The surface that the binder covers on its target, a metal-binding protein from Rhodobacterales, is formed mainly by β-strands and the loops adjoining them. Aliphatic side chains lie there among several arginines, whose long stems offer packing surface and whose tips offer positive charge. The binder is a 78-residue minibinder. All structures described here are computed, and every change in binding is a prediction rather than a measurement.

Target sequence: MGDRITVCATCREGAGRALADHLREKGVAVRLVECLNACSAPLALAVTGEGKATYLFTGVDPEAQAEEVVAFAALYRDAPRGEVADARPCGNLRFCLRGRIPA

Starting binder sequence: MKIKKYLKLIKMLVRIMLAEGIITADSEKEHEVYLFDEDDEGASGRMRIKNGKITILIDDDDEEEIYEYDLEEFLSLN

Folding the sequences together gives this model.
């Protein structure tokens, strides 16, 4: 318990909701929020967990990359303190990374 | 020199960190965040939050640009 993906979908509400529903179907804890400060990238995601690193992604394609997000959630869950050393299993999602907070 | 590029990202990160309880505005512990550009070749900058202040460091071609703000003032500048 403790891991969560926050989906910030102000400009893409329907797509954000569909992504959140898909993630929940795969057992990922998800919170859908309206991003207060930016609509510059279609979807922003935050991956957080208690005592773990935090990752921020922007420009995420909610249809094409849904499985990549699921894969990242699994790597994050299994990584010590959520610090993912090798994100290659998540494909192109790794190129959407914009911020990281070490554990 | 592209502080504007990072301002939206930094405000979004800080708001998420506050909302998720990862930081408090007046924390005495330093919080350091790595910032990444579109090129994805590694961190292009970083920010540090401590004692109600935010410091932003951006690497710009042989020079390091450093900006410091009062955190409350920074966030109120919508």
């Amino acid at each position: 318990m403790g891991d969560r993906i926050t989906v910030c979908a102000t400009c893409r509400e329907g797509a954000g909701r569909a992504l959140a529903d898909h993630l929940r179907e795969k057992g990922v804890a998800v919170r859908l929020v309206e991003c207060l400060n930016a609509c510059s990238a279609p979807l922003a995601l935050a991956v957080t967990g208690e005592g773990k690193a935090t990752y921020l992604f922007t420009g995420v394609d909610p249809e094409a990359q849904a499985e990549e997000v699921v894969a990242f959630a699994a790597l994050y869950r299994d990584a010590p303190r959520g610090e993912v050393a090798d994100a290659r299993p998540c494909g192109n999602l790794r190129f959407c990374l914009r911020g990281r907070i070490p554990a | 020199m592209k502080i504007k590029k990072y301002l939206k990202l930094i405000k979004m990160l800080v708001r998420i960190m506050l909302a998720e309880g990862i930081i408090t505005a007046d924390s005495e512990k330093e919080h350091e965040v790595y910032l990444f550009d579109e090129d994805d070749e590694g961190a292009s900058g970083r920010m540090r939050i401590k004692n109600g202040k935010i410091t932003i460091l951006i690497d710009d071609d042989d020079e390091e640009e450093i900006y410091e703000y009062d955190l409350e003032e920074f966030l109120s500048l919508n």

In the starting design, the binder's first helix lays Leu9 against target Arg98, Met12 and Leu13 against target Leu56, and Met17 against target Ile101, while its Glu20 forms salt bridges with target Arg4 and Arg31. The binder's first strand pairs with a target strand through backbone hydrogen bonds, from Tyr34 to target Arg100 and from Phe36 to target Arg98. Throughout, residues belong to the binder unless assigned to the target. Each variant is built on the current lead, the best design so far.

Leucine in place of Arg15, alanine in place of Val33 and proline in place of Glu38 are evaluated together, and the resulting variant is predicted to bind about as tightly as the starting design. Position 15, in the helix, only grazes the target with either side chain. Ala33 keeps the strand's contact with target Ile101, and Pro38, in a loop, settles against target Arg98. The mutations may be individually neutral or may cancel, and none is retained.

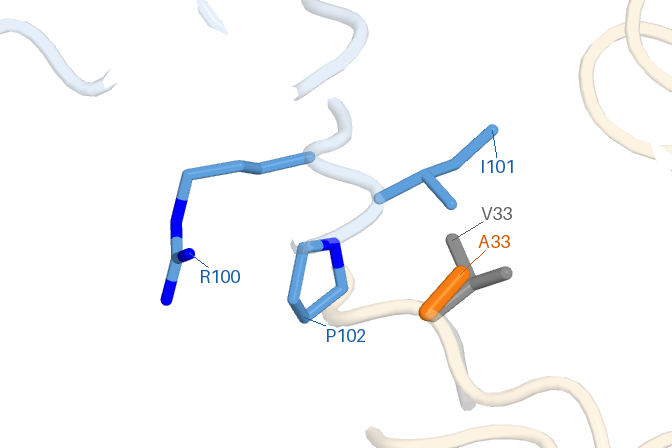
Alanine in place of Val33 beside target Arg100, Ile101 and Pro102, with the old side chain gray, the new one orange and target residues blue. Only one of the repeated predictions is pictured each time, with dashes for its possible hydrogen bonds; the description keeps to bonds found in a majority of the models.

With histidine in place of Arg15, the current lead is matched in predicted binding and stays unchanged. The arginine merely brushes target Leu36 and Asn37, and the histidine makes no lasting contact, so little seems to depend on this side chain. A new salt bridge from Glu38 to target Arg98 brings no net benefit.

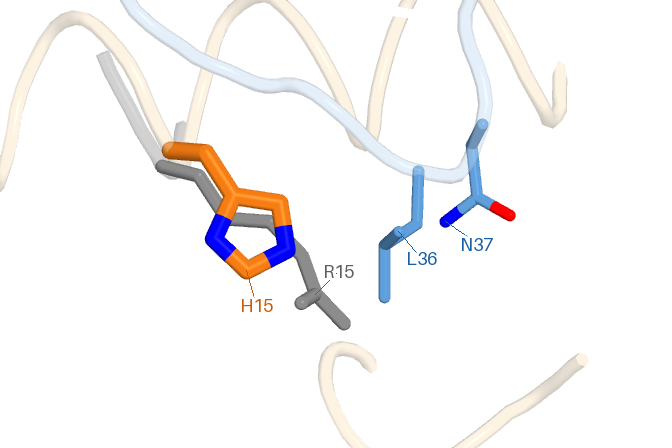
Histidine in place of Arg15, with target Leu36 and Asn37.

The consequence of aspartate in place of Leu13, tyrosine in place of Phe36 and glutamate in place of Asp37 is weaker predicted binding. Asp13 lies against target Leu56 and Ile101, nonpolar neighbors that probably compensate a carboxylate poorly for the water it sheds. Tyr36 preserves the backbone bond to target Arg98, and Glu37 makes no steady contact. The aspartate is a plausible cause, though it is not tested alone.

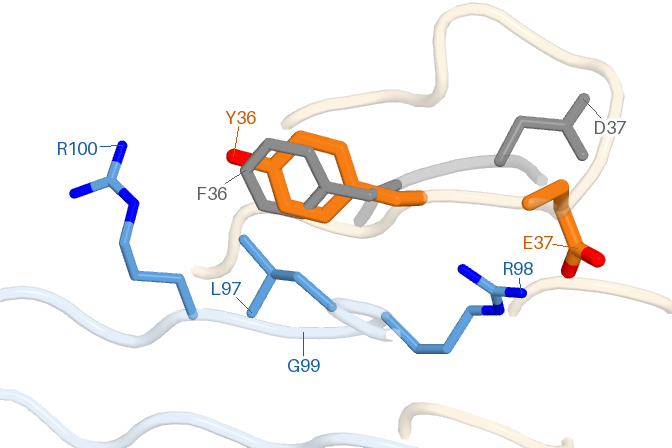
Tyrosine in place of Phe36 and glutamate in place of Asp37, with target Leu97 through Arg100.

Set against the current lead, the variant with only alanine in place of Val33 is predicted to bind more tightly, and it becomes the new lead. The smaller side chain still meets target Ile101, and Phe36 gains a further hydrogen bond through its backbone to target Arg98. Less bulk may let the paired strands sit more closely, a benefit apparently offset earlier by the accompanying mutations at positions 15 and 38.

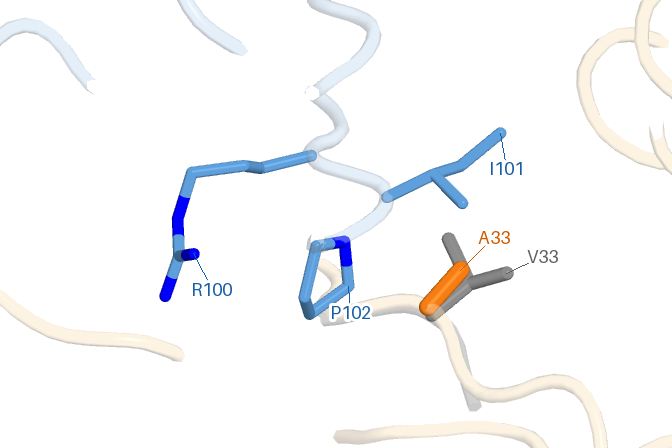
Alanine in place of Val33, with target Arg100, Ile101 and Pro102.

For proline in place of Leu13, glutamate in place of Arg15 and arginine in place of Tyr34, the prediction is, in short, far worse. No reliable bound arrangement emerges, so the new contacts cannot be described. Proline probably disturbs the helix where leucine meets target Leu56 and Gly99, and losing the ring that covers target Arg100 and Pro102 may add to the damage.

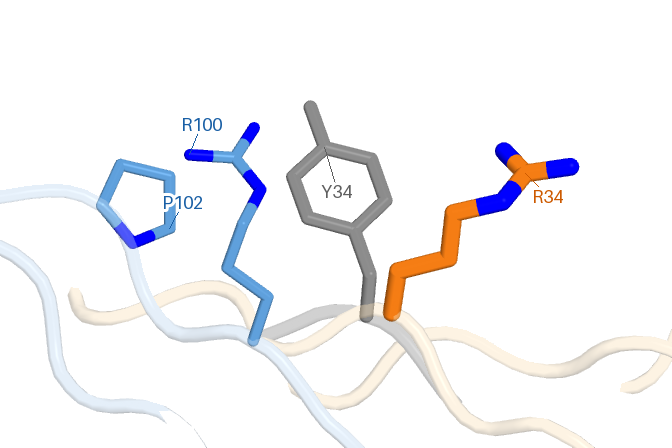
Arginine in place of Tyr34, with target Arg100 and Pro102.

Arginine in place of Lys8 and phenylalanine in place of Tyr34 are examined together, and the resulting binder is predicted to be far tighter. Both are carried forward. Arg8, in the helix, hydrogen-bonds to the backbone of target Asn37, a residue the lysine only skims. Phe34 lacks the tyrosine hydroxyl but keeps the backbone bond to target Arg100 and the packing against target Arg100 and Pro102. The helix also gains contacts, including Ile16 with target Thr6 and Met17 with target Thr54. This comparison cannot apportion the credit.

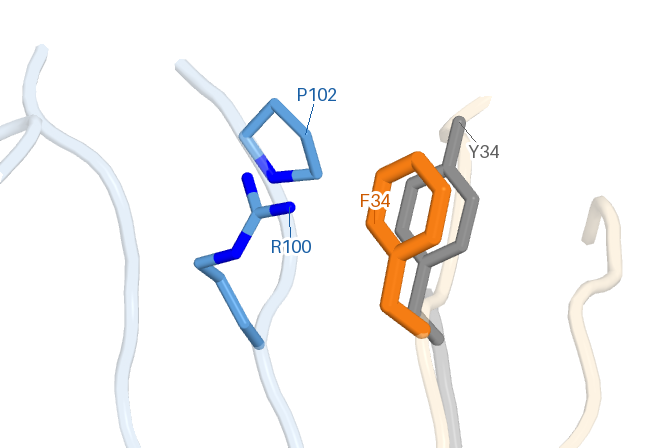
Phenylalanine in place of Tyr34, with target Arg100 and Pro102.

If valine is put in place of Leu13, the current lead remains by far the better predicted binder. Leucine spans target Leu56, Gly99 and Ile101, whereas valine reaches only the last of these, and the helix loses its contacts with target Thr6 and Thr54. Hydrophobicity alone seems insufficient here, since valine is shorter and, being β-branched, less suited to a helix.

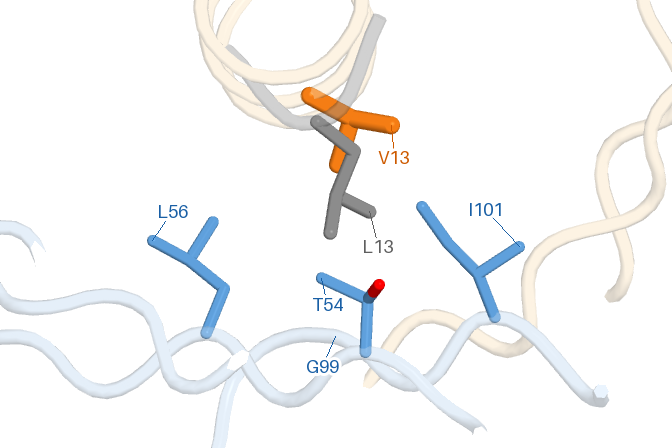
Valine in place of Leu13, with target Thr54, Leu56, Gly99 and Ile101.

The effect of phenylalanine in place of Glu32 is greatly weakened binding in the model. This strand position exchanges its contact with target Pro102 for one with target Ile101, from which His31 withdraws, while Leu13 loses target Gly99 and Glu20 loses target Thr48. The ring may be intruding on an already occupied patch, and the contacts gained elsewhere do not appear to compensate.

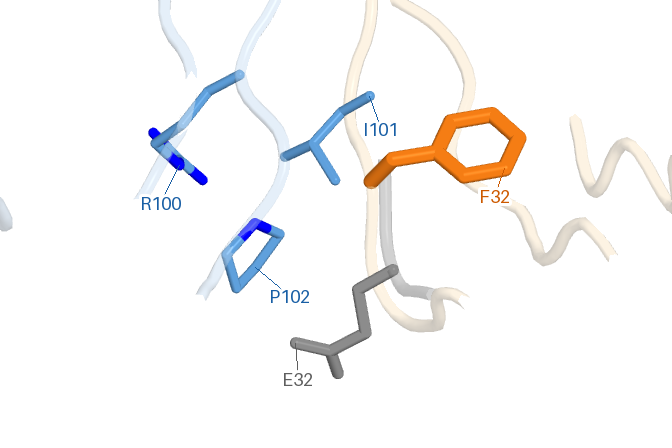
Phenylalanine in place of Glu32, with target Arg100, Ile101 and Pro102.

Compared with the current lead, the variant with isoleucine in place of Phe34 is expected to bind more weakly. The backbone bond to target Arg100 survives, but the packing against target Arg100 and Pro102 disappears. Although isoleucine suits a strand, it apparently cannot replace the broad face of an aromatic ring.

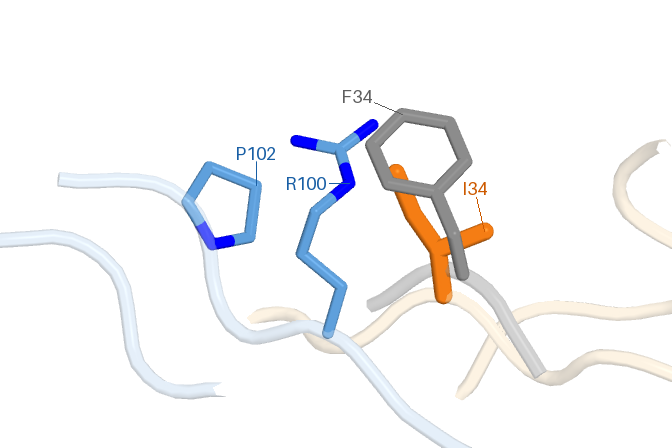
Isoleucine in place of Phe34, with target Arg100 and Pro102.

Isoleucine in place of Leu9, leucine in place of Arg15 and valine in place of Ser44 are, in a word, neutral for predicted binding, and are not adopted. Ile9 rests on target Arg98 as leucine does, and neither Leu15 nor Val44, in the second strand, engages the target. The first strand gains some packing while the helix loses some, changes that may balance.

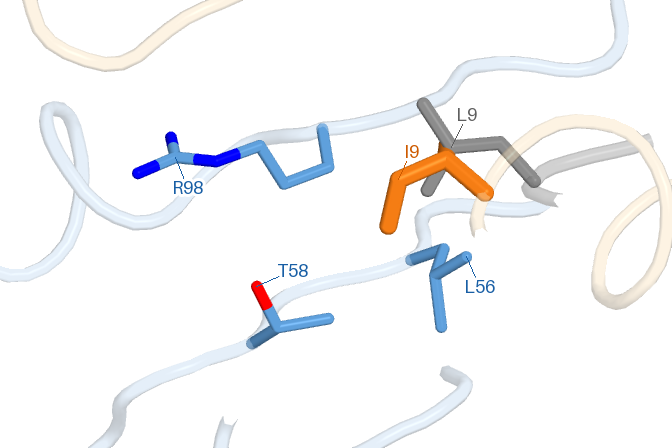
Isoleucine in place of Leu9, with target Leu56, Thr58 and Arg98.

Glutamate in place of Arg8 is evaluated alone, and the variant is computed to bind about as tightly as the current lead, which keeps its arginine. The hydrogen bond to the backbone of target Asn37 is lost and the charge reversed without evident cost. This suggests that Phe34 supplies most of the gain seen when it arrives together with Arg8.

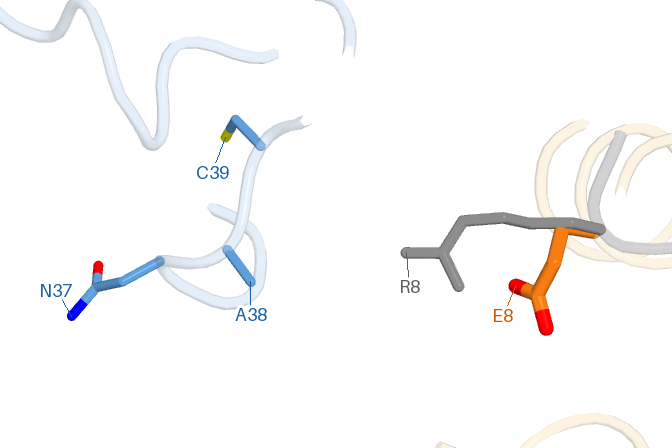
Glutamate in place of Arg8, with target Asn37, Ala38 and Cys39.

Histidine in place of Arg15, arginine in place of Ile16 and proline in place of Phe34 leave the current lead much the better predicted binder. The variant cannot be placed on the target with confidence. Arginine brings charge to a position that otherwise nestles among target Thr6, Leu36 and Ala46, and proline lacks both the aromatic ring and the amide hydrogen used in strand pairing. Either could account for the loss.

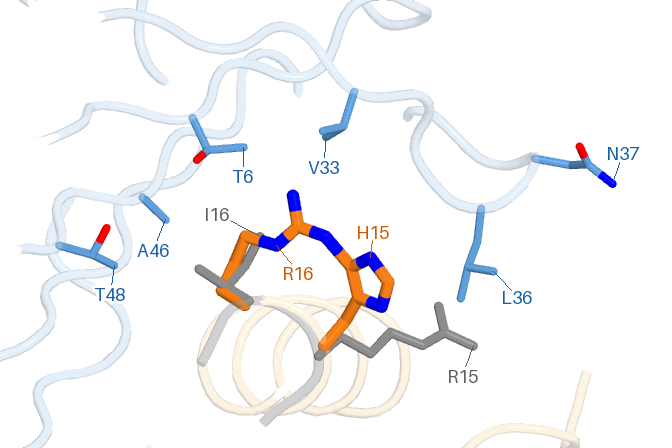
Arginine in place of Ile16 and histidine in place of Arg15, with target residues including Thr6, Leu36, Asn37 and Ala46.

The consequence of tryptophan in place of Met12, aspartate in place of Glu20 and serine in place of Ile22 is a large fall in predicted affinity. Trp12 keeps the methionine's contacts and adds target Thr58, but its bulk may displace the helix, since Leu13 loses target Gly99 and Met17 loses target Thr54. The shorter Asp20 hydrogen-bonds to target Thr48 and still pairs with target Arg4, but no longer with target Arg31. Ser22 gives up the loop's packing against target Thr48. Any of these changes may contribute.

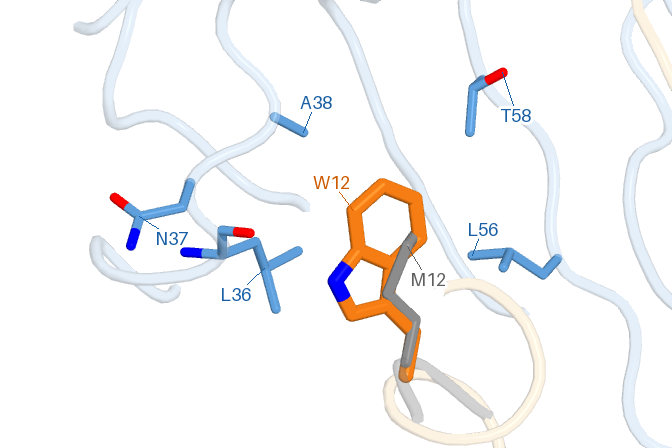
Tryptophan in place of Met12, with target residues including Ala38, Leu56 and Thr58.

Relative to the current lead, the variant with isoleucine in place of Leu9, leucine in place of Ala19 and valine in place of Ile54 is predicted to bind more tightly, and all three mutations are kept. Ile9 now contacts target Leu56 as well as target Arg98, and Leu19, in the helix, lies against target Arg31, which alanine scarcely reaches. Val54, in the third strand, stays off the interface, while Leu77 gains contact with target Val33. Leu19 is an attractive explanation because Ile9 also occurs in a neutral variant, but no mutation is isolated.

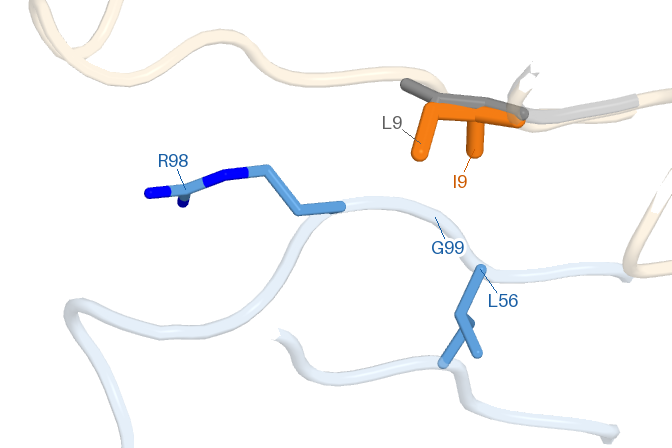
Isoleucine in place of Leu9, with target Leu56, Arg98 and Gly99.

For tryptophan in place of Glu20, leucine in place of Phe36 and methionine in place of Asn78, the prediction is, in a word, worse. Trp20 covers target Arg4, Arg31 and Thr48 and hydrogen-bonds to target Thr6, but forfeits both salt bridges. Leu36 keeps the phenylalanine's partners, and the terminal Met78 takes over target Val33 from Leu77. The missing charge pairing is the likeliest cause.

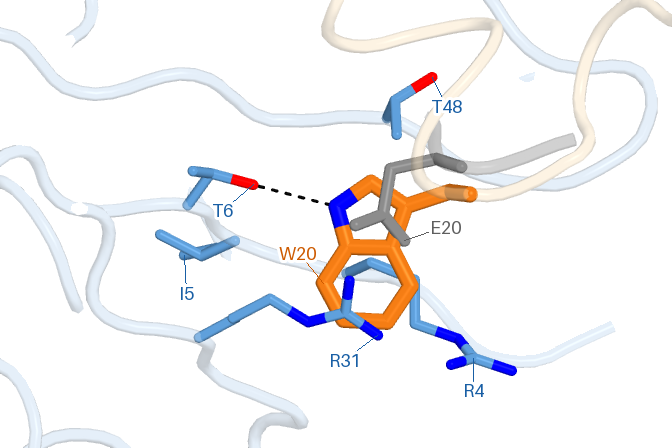
Tryptophan in place of Glu20, with target residues including Arg4, Thr6, Arg31 and Thr48.

With arginine in place of His31 and glycine in place of Ala33, the variant is expected to bind far less well than the current lead. The binder's Arg31 keeps contact with target Ile101 and adds a hydrogen bond to the backbone of target Ala103, but Gly33 is left with only glancing contacts. Glycine removes the methyl group that meets target Ile101 and may loosen the strand, although a cost from the arginine cannot be excluded.

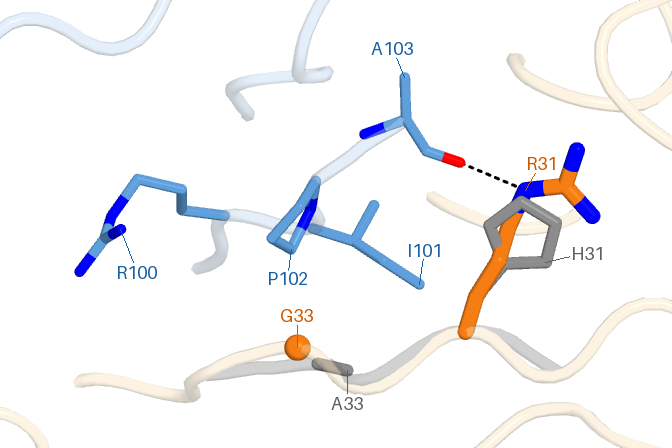
Arginine in place of His31 and glycine in place of Ala33, with target Arg100 through Ala103.

The result of threonine in place of Ile22, leucine in place of Lys29 and glutamine in place of Phe36 is sharply weakened predicted binding. Thr22 loses the isoleucine's hold on target Thr48 and Gly49, and Gln36 keeps the backbone bond to target Arg98 but leaves target Leu97. Loop position 29 has little contact to lose, so the removal of nonpolar packing at the other two sites probably matters more.

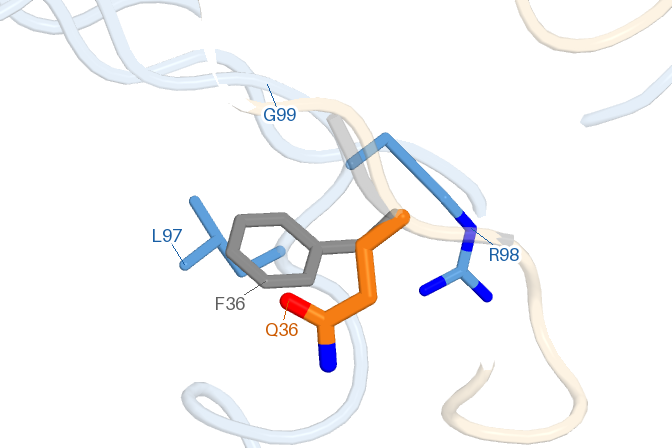
Glutamine in place of Phe36, with target Leu97, Arg98 and Gly99.

Beside the current lead, the variant with tyrosine in place of Phe36 and lysine in place of Glu72 is computed to bind far more weakly. Tyr36 adds packing and a hydrogen bond to target Arg100, yet Leu13 and Met17 both lose target Thr54, so a local gain may come at the helix's expense. Lys72, in the second helix, makes no steady contact but makes the binder more positive against an arginine-rich site. The contacts do not settle the cause.

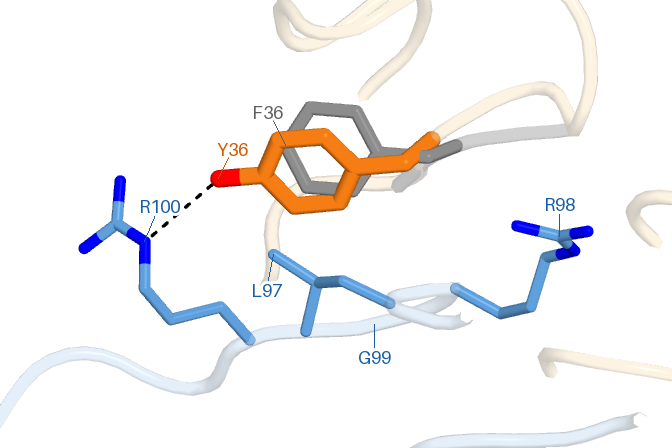
Tyrosine in place of Phe36, with target Leu97 through Arg100.

Valine in place of Leu19, phenylalanine in place of Leu35 and phenylalanine in place of Leu77 are, in brief, far worse for predicted binding. Val19 hardly reaches target Arg31, Phe77 leaves target Val33, and the helix again parts from target Thr54. Position 35, in the strand, remains marginal to the interface, so any effect there is probably indirect. The result fits a role for leucine at positions 19 and 77 without establishing either.

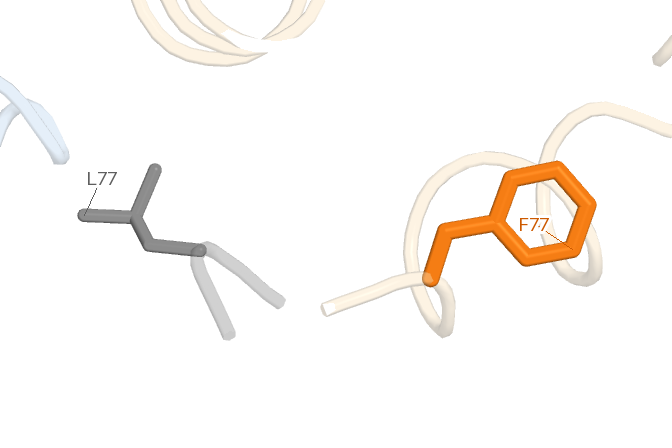
Phenylalanine in place of Leu77, with the old binder superimposed on the new pose and no target residue near enough to be drawn.

The best design overall carries arginine in place of Lys8, isoleucine in place of Leu9, leucine in place of Ala19, alanine in place of Val33, phenylalanine in place of Tyr34 and valine in place of Ile54. It is predicted to bind far better than the starting design, and its interface is modelled with confidence.

Final binder sequence: MKIKKYLRIIKMLVRIMLLEGIITADSEKEHEAFLFDEDDEGASGRMRIKNGKVTILIDDDDEEEIYEYDLEEFLSLN

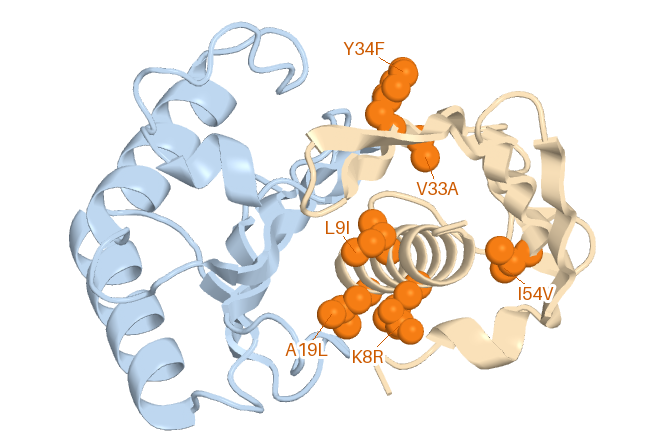
The whole final complex, with the target pale blue, the binder pale orange and the side chains that differ from the start shown as orange spheres.

Against this target, the predictions favor a binder that pairs a strand with the backbone of target Arg98 and Arg100 and lays a largely nonpolar helix face alongside. On the strand, they prefer phenylalanine at position 34 over target Arg100 and Pro102, phenylalanine at 36 against target Leu97, and the small methyl group of alanine at 33 against target Ile101. On the helix, they prefer the full reach of leucine at 13, supported by nonpolar residues at 9, 12, 16 and 17. Leucine at 19, a glutamate at 20 long enough to bridge target Arg4 and Arg31, and isoleucine at loop position 22 complete the favored surface. The evidence is most direct at positions 13, 33 and 34, since the other preferences rest on combined mutations or on contacts alone.

Positions 8 and 15 appear tolerant of change. The predictions disfavor a shorter side chain at 13, phenylalanine at 32 and loss of the ring at 34. Less directly, they argue against charge at 13 or 16, proline or glycine within the contacting helix or strand, polar groups at 22 or 36, and giving up the salt bridges at 20.